The target was lipoate--protein ligase from a Candidatus Bathyarchaeota archaeon.

Target sequence: MCTPIKNGQTDLALSRQRIHTADYKAPGGKLVRVTIIEDSGIIRQAQITGDFFLLPEESLTRLEQSLIGIMITESAVKKVVDDFFTETGAQGLGVTREDFAKAITSVKEPD

Starting nanobody, numbered sequentially along the chain: QVQLQESGGGLVQAGGSLRLSCAASEHTYSRNILGWFRQAPGKEREFVAAIHWRLGETYYADSVKGRFTISRDNAKRTQYLQMSSLKPEDTAVYYCAAAWGIEYITNPDLVDYWGQGTQVTVSS

In silico complex, binder last:
């Protein structure tokens, strides 16, 4: 079995990473919760949860993967989210691509 | 549509070096993991190396670690596999690949886009 080995970086104990969480209430009434592990403005990991549905079933994990490596800015997030929905044809029930983009960028807003 | 095109394959003597290139037409950004598989005659495709397109982080199969180096040039939409200290067992068709995430790249069934392959033959 081949085992990928990450070059030179092995743990989060280096304390350079920050965790951001935000809840966004979409106009359609669904909650979108976003948790981002961030390093120097760059998304290292993203988790999106909530009471919405995103179809096909695999789309949410794929959206989360698509965010890795971008800066948390309105323009970068909007572009990746728009491209994701356009390329995959994913459909949200109770949420739109704009709702996801707003939810993701809201992690930068203090409470 | 993503189209992946490999180049740089050929015949090389054991101990030699070869650099493979894989150019992407566009759209690889939604598939953030770019990499290489290889398939020797009578064997299944096996993972060789991968790079995260945006982060630049690299991953290698144990059999090639220390001998192969993967890199990318985002402006040219091109990734490279520098192969050194080549052995006859490295002889294979090498395929460029794109996938959603690193947890998928070791399973060829989870790769979304494949190149057409380039032959590497290492003579003893």
């Amino acid at each position: 079995m081949c085992t990928p080995i990450k070059n030179g970086q092995t743990d989060l104990a280096l304390s350079r990473q920050r965790i951001h969480t935000a809840d966004y209430k979409a106009p359609g009434g669904k909650l979108v919760r976003v948790t981002i592990i961030e390093d120097s403005g760059i998304i290292r990991q993203a988790q999106i949860t909530g009471d919405f549905f995103l179809l096909p079933e695999e789309s949410l994990t794929r959206l989360e993967q698509s965010l890795i490596g971008i800066m948390i800015t309105e323009s970068a997030v909007k572009k990746v989210v728009d491209d994701f929905f356009t390329e995959t044809g994913a459909q949200g029930l109770g949420v739109t691509r704009e709702d996801f983009a707003k939810a993701i960028t809201s992690v930068k807003e203090p409470d | 549509q993503v189209q992946l095109q490999e180049s740089g394959g050929g015949l090389v003597q054991a101990g030699g070096s070869l650099r493979l290139s894989c150019a992407a037409s566009e759209h690889t950004y939604s598939r953030n993991i770019l990499g290489w598989f290889r398939q020797a005659p009578g064997k299944e495709r096996e993972f060789v190396a991968a790079i995260h397109w945006r982060l630049g982080e690299t991953y290698y199969a144990d059999s090639v670690k220390g001998r192969f180096t993967i890199s990318r040039d985002n402006a040219k939409r091109t990734q490279y596999l520098q192969m050194s200290s080549l052995k006859p067992e490295d002889t294979a068709v090498y395929y460029c690949a794109a996938a959603w995430g690193i947890e998928y790249i070791t399973n060829p069934d989870l790769v979304d886009y494949w190149g057409q392959g380039t032959q590497v033959t290492v003579s003893s």

Every structure and outcome here came from computational prediction, and none was measured at the bench.

## Design 1

We began with Arg31→Tyr in CDR1, where the arginine formed a salt bridge with target Glu87. Computed against the template, meaning the best design so far, the mutation was negative for binding. Tyrosine found no steady contact, and a new salt bridge from binder Asp112 to target Arg62 apparently could not make up the loss.

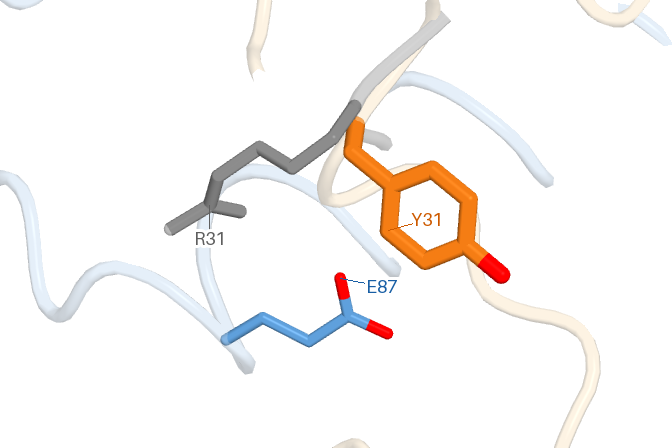
Arg31→Tyr beside target Glu87, with the old side chain gray, the new one orange and target residues blue. The close-ups each come from a single predicted structure, whose polar contacts are dashed; the text goes by what most predictions agree on, which may be fewer bonds.

## Design 2

Ser30→Glu replaced a serine that hydrogen-bonded to target Glu87. With glutamate in place, the binder was predicted to underperform the template. Glu30 lay against target Asp83 and near Glu87, so repulsion among the acids probably outweighed new packing between binder Trp100 and target Ser66.

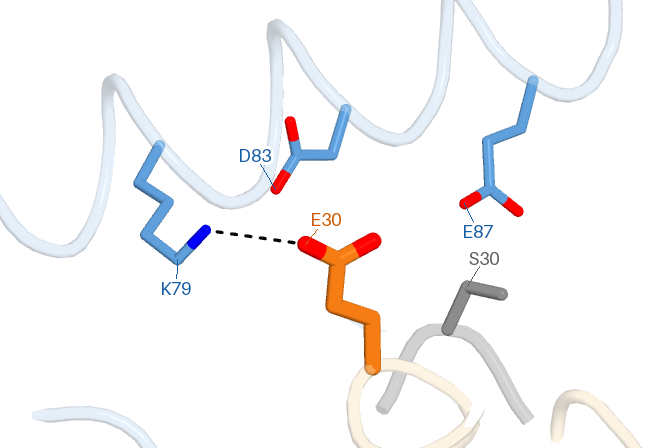
Ser30→Glu with target Lys79, Asp83 and Glu87.

## Design 3

Arg54→Lys + Leu55→Met took us to CDR2, where the arginine rested on target Gly69 and Ile70, and the leucine on Ile68 and Gly69. The pair reduced predicted binding. Lys54 kept the same partners, Met55 traded target Ile68 for Arg44, and the pose shifted. Side-chain shape seemed to matter, though neither mutation was tested alone.

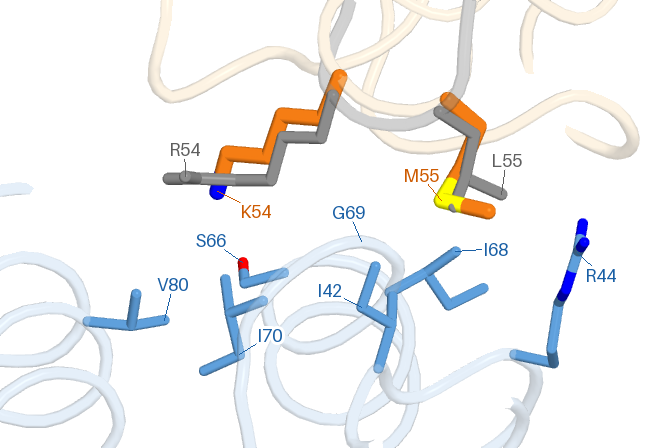
Arg54→Lys + Leu55→Met with target Arg44, Ile68, Gly69 and Ile70.

## Design 4

Asn32→His altered a residue hydrogen-bonded to the backbone of target Gln65. The computed change in binding was a large decrease. No reliable pose emerged, perhaps because a ring could not reproduce the amide's bonding geometry so close to the target's main chain.

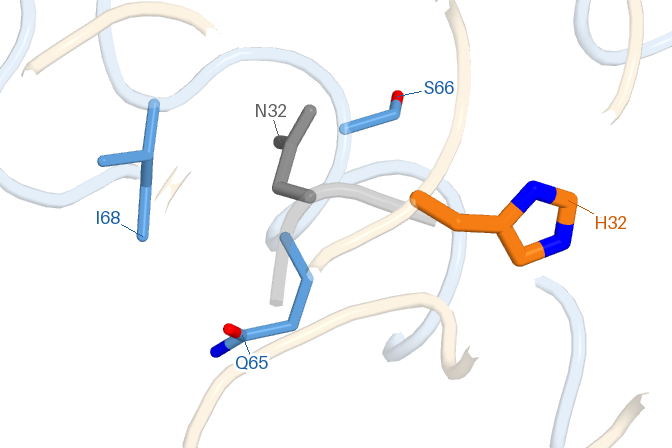
Asn32→His with target Gln65, Ser66 and Ile68.

## Design 5

In Tyr29→Asn + Thr106→Lys, the CDR1 tyrosine had no stable partner, while the CDR3 threonine leaned on target Pro4. In silico, affinity improved, and this design became the template. Asn29 grazed target Asp83 and Glu87, Lys106 made no lasting contact, and the backbone of binder Ser30 gained a hydrogen bond to target Glu87. The smaller residue may have let CDR1 settle, but either mutation could have been responsible.

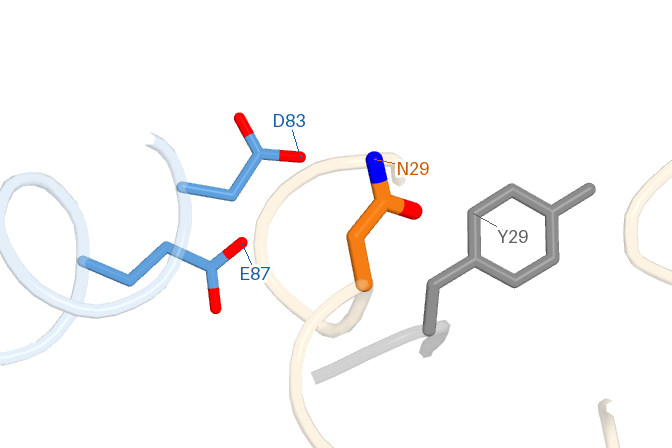
Tyr29→Asn with target Asp83 and Glu87.

## Design 6

Next came Asn32→Glu + Glu57→Tyr. The asparagine now bonded to the target backbone at Gln65, Ser66 and Ile68, and the CDR2 glutamate formed a salt bridge with target Arg44. Carrying both mutations, the binder was expected to attach far less firmly. It could not be placed with confidence, plausibly because it had lost both a hydrogen-bond donor and a charge pair.

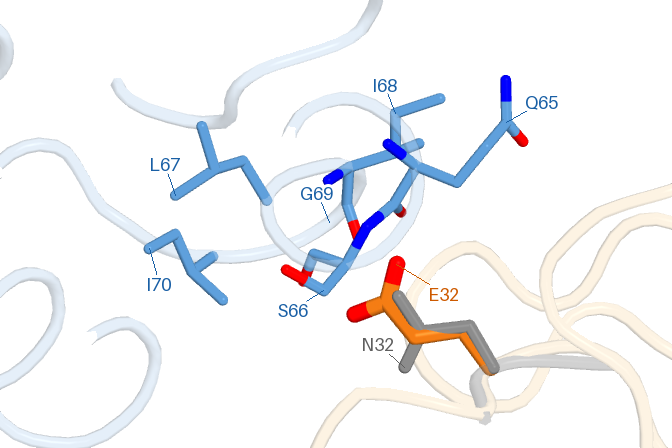
Asn32→Glu, laid onto the earlier pose, with target Gln65 through Ile70.

## Design 7

Ser30→Asp changed a residue holding target Glu87 through both backbone and side chain. Against the template, the computed result was strongly negative for binding. Aspartate put like charges together and probably displaced the loop: binder Arg31 lost its salt bridge, and binder Asn32 its bonds to target Gln65 and Ser66.

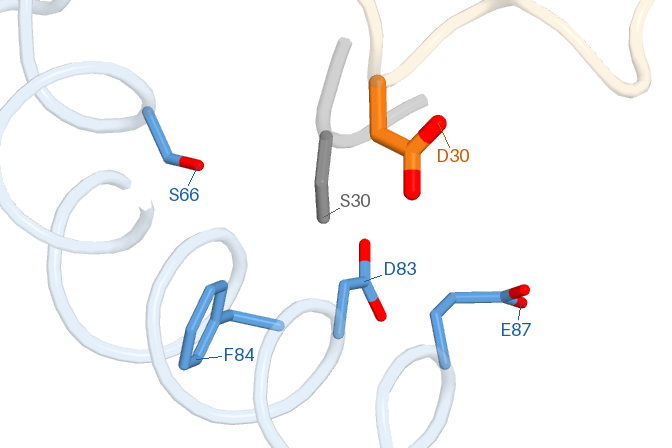
Ser30→Asp with target Ser66, Asp83, Phe84 and Glu87.

## Design 8

Gly101→Glu added a side chain where CDR3 just brushed target Gln65. With it in place, the binder roughly matched the template in predicted binding, and the mutation was not kept. Glutamate packed against Gln65, a contact that apparently brought little net benefit.

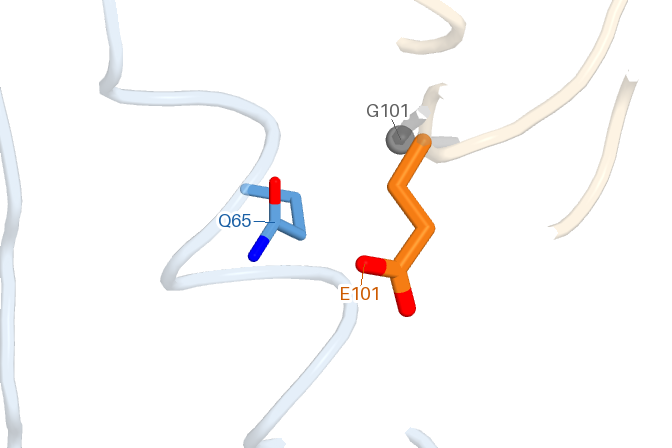
Gly101→Glu with target Gln65.

## Design 9

Ala99→Ser involved a CDR3 residue with no steady target contact. In this binder, it boosted predicted binding and joined the template. Serine had no steady partner on the target either, so the contacts did not explain the gain.

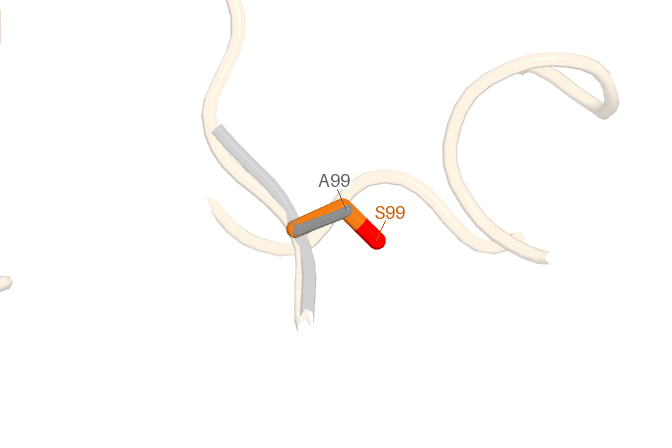
Ala99→Ser, with no target residue near enough to draw.

## Design 10

Gly101→Trp returned to the glycine skimming target Gln65. The modelled change in binding was a steep decrease, and the pose became uncertain. Since glutamate had been tolerated, the likely difficulty was the bulk of the rigid indole.

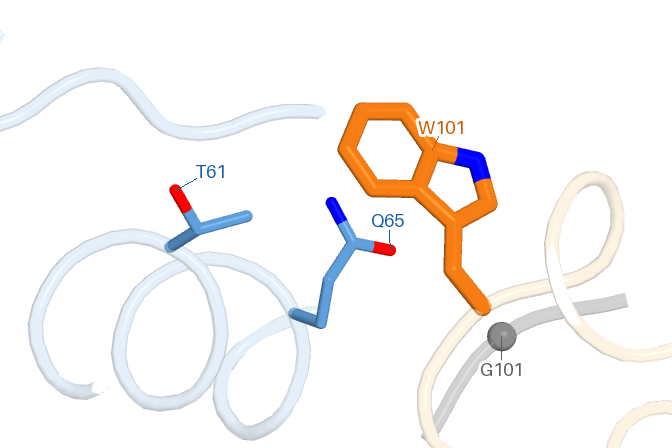
Gly101→Trp with target Thr61 and Gln65.

## Design 11

In Asn29→Tyr + Ile102→Leu, the asparagine's backbone by now bonded to target Glu87, while the CDR3 isoleucine had no regular contact. In silico, affinity declined relative to the template. Tyr29 lay on target Lys79, Leu102 stayed unengaged, and the backbone of binder Ser30 switched from target Glu87 to Ser66. This suggested again that position 29 influenced how CDR1 sat, although two mutations were involved.

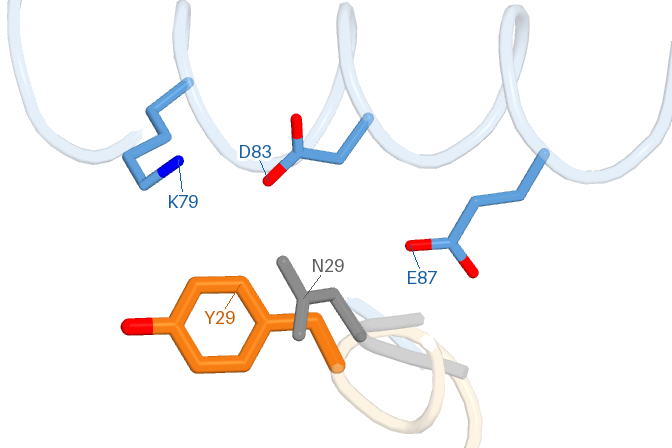
Asn29→Tyr with target Lys79, Asp83 and Glu87.

## Design 12

Thr28→Arg + Ser30→Gly changed a CDR1 threonine that grazed target Glu87 and the serine bonded to target Glu87 and the Phe84 backbone. Carrying these, the binder was predicted to hold much less firmly. Arg28 found no steady partner, Gly30 only brushed target Ser66, and binder Asn32 lost its bond to target Ile68. Removing the hydroxyl and loosening the backbone may both have contributed.

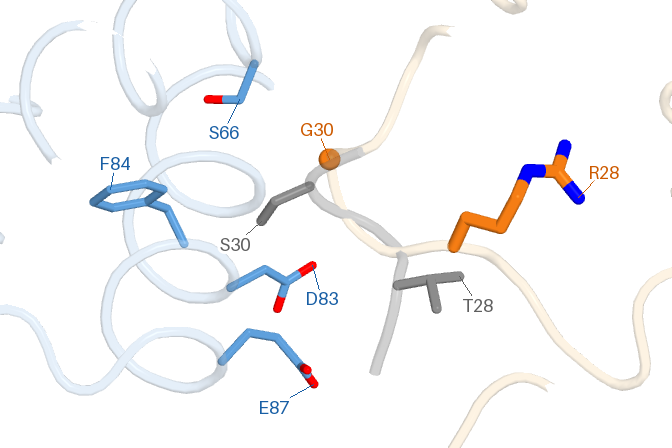
Thr28→Arg + Ser30→Gly with target Ser66, Asp83, Phe84 and Glu87.

## Design 13

His27→Asn + Tyr104→Phe altered two marginal contacts, from CDR1 to target Glu87 and from CDR3 to target Thr61. Computed against the template, the pair was positive for binding and was carried forward. Asn27 lightly touched target Asp83 and Glu87, and Phe104 had no persistent contact. Such faint contacts did not explain the improvement or single out either mutation.

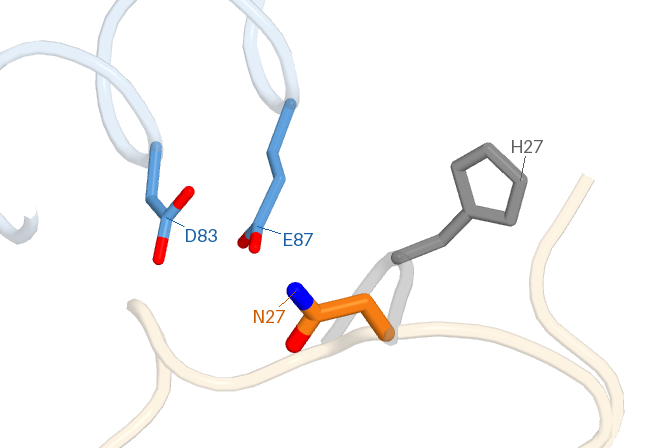
His27→Asn with target Asp83 and Glu87.

## Design 14

Asn29→His + Arg54→Tyr replaced the asparagine whose backbone bonded to target Glu87 and the arginine lying over target Gly69 and Ile70. With both in place, the binder fell far below the template in predicted binding. No convincing pose remained, so a poor fit for one or both rings was only a guess.

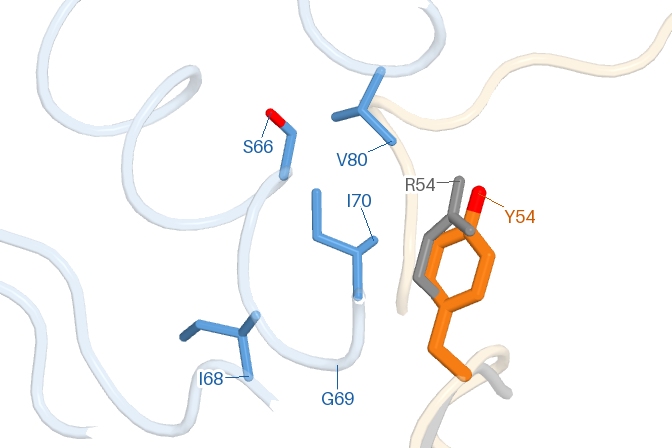
Arg54→Tyr, laid onto the earlier pose, with target Ile68, Gly69 and Ile70.

## Design 15

Asn29→Leu + Leu55→Asp changed that same asparagine and the leucine nestled against target Arg44, Ile68 and Gly69. Together they sharply reduced modelled binding, leaving no dependable pose. Even with target Arg44 nearby, burying an acid against Ile68 was probably costly, though Leu29 may have shared the blame.

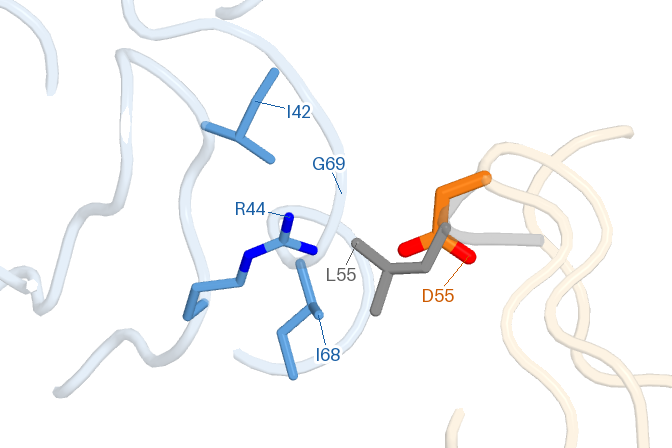
Leu55→Asp with target Ile42, Arg44, Ile68 and Gly69.

## Design 16

In Arg31→His + Gly101→Pro, the arginine paired with target Glu87 and the glycine grazed target Gln65. The predicted change in binding was a large decrease. Both new residues only skimmed those partners, and binder Asn32 lost its bond to target Ile68, although binder Asp112 again paired with target Arg62. Histidine, shorter and mostly neutral, likely could not replace arginine, and proline may have strained CDR3.

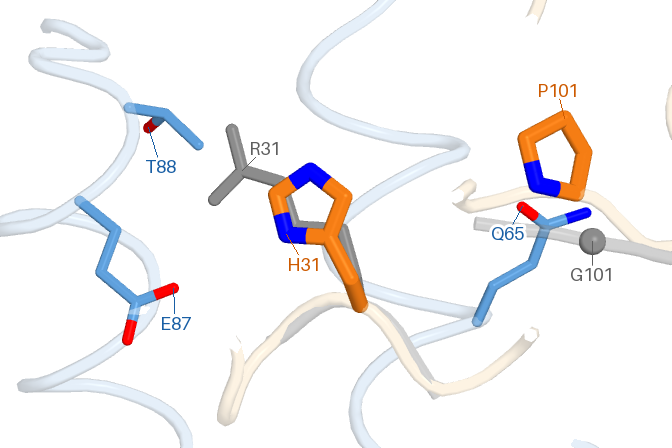
Arg31→His + Gly101→Pro with target Gln65, Glu87 and Thr88.

## Design 17

Ser30→Arg + Arg54→Trp replaced the serine bonded to target Glu87 and the arginine covering target Gly69 and Ile70. In silico, affinity dropped far below the template's, with no trustworthy pose. A positive charge might seem suited to Glu87, but either larger side chain could have crowded the interface.

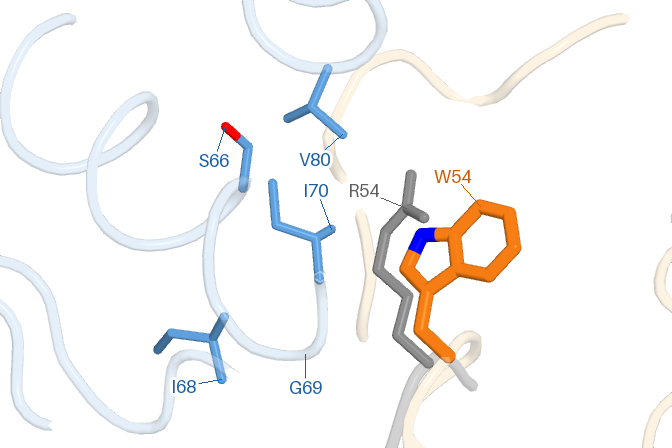
Arg54→Trp, laid onto the earlier pose, with target Gly69, Ile70 and Val80.

## Design 18

Asn29→Lys changed only the asparagine whose backbone bonded to target Glu87. Carrying lysine, the binder was expected to attach less firmly. The bond disappeared and the new charge sat near target Lys79, suggesting repulsion despite the acids nearby.

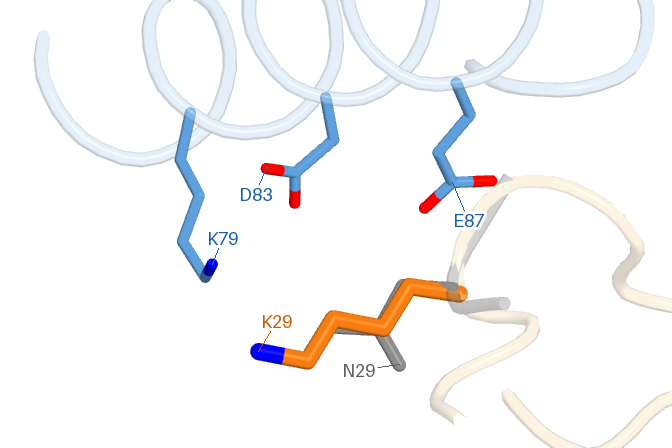
Asn29→Lys with target Lys79, Asp83 and Glu87.

## Design 19

Asn27→Ile + Arg31→Leu replaced the asparagine brushing target Asp83 and Glu87 and the arginine paired with Glu87. Against the template, the computed outcome was strongly negative for binding. Neither hydrophobic residue engaged steadily, and binder Asn32 lost its bonds to target Ser66 and Ile68. Binder Arg54 gained a bond to the target Ser66 backbone, and binder Asp112 paired with target Arg62, but these apparently could not offset the disruption of CDR1.

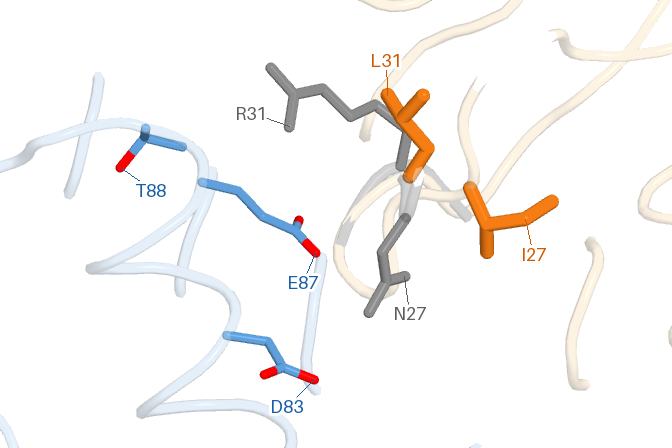
Asn27→Ile + Arg31→Leu with target Asp83, Glu87 and Thr88.

## What the predictions favored

The best design was Design 13, carrying His27→Asn + Tyr29→Asn + Ala99→Ser + Tyr104→Phe + Thr106→Lys. Its predicted binding was far better than the starting nanobody's, and its interface was modelled with confidence.

Final sequence: QVQLQESGGGLVQAGGSLRLSCAASENTNSRNILGWFRQAPGKEREFVAAIHWRLGETYYADSVKGRFTISRDNAKRTQYLQMSSLKPEDTAVYYCAASWGIEFIKNPDLVDYWGQGTQVTVSS

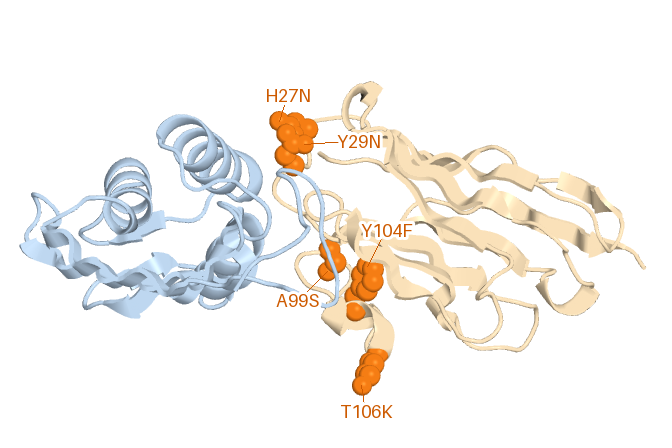
The final complex, with the target pale blue, the binder pale orange and side chains differing from the start as orange spheres.

So what did this target want? Above all, the predictions favored a polar CDR1 gathered around target Glu87: a compact, neutral Asn29 bonding through its backbone, a small hydroxyl at Ser30, and a long positive side chain at Arg31. Beside them, the amide of binder Asn32 held the target backbone at Gln65, Ser66 and Ile68.

In CDR2, they favored His52, Arg54 and a hydrophobic Leu55 covering target Ile68 through Ile70, with an acidic Glu57 facing target Arg44. In CDR3, Trp100 lay against target Arg62, Phe84 and Thr88, although neither it nor binder His52 was ever varied.

The predictions disfavored acids at binder position 30, lysine at 29, tryptophan at 101, and every design that replaced Ser30, Arg31, Asn32, Arg54, Leu55 or Glu57, though the last three changed only in double mutants. The predicted gains came from keeping that core and adjusting the residues around it.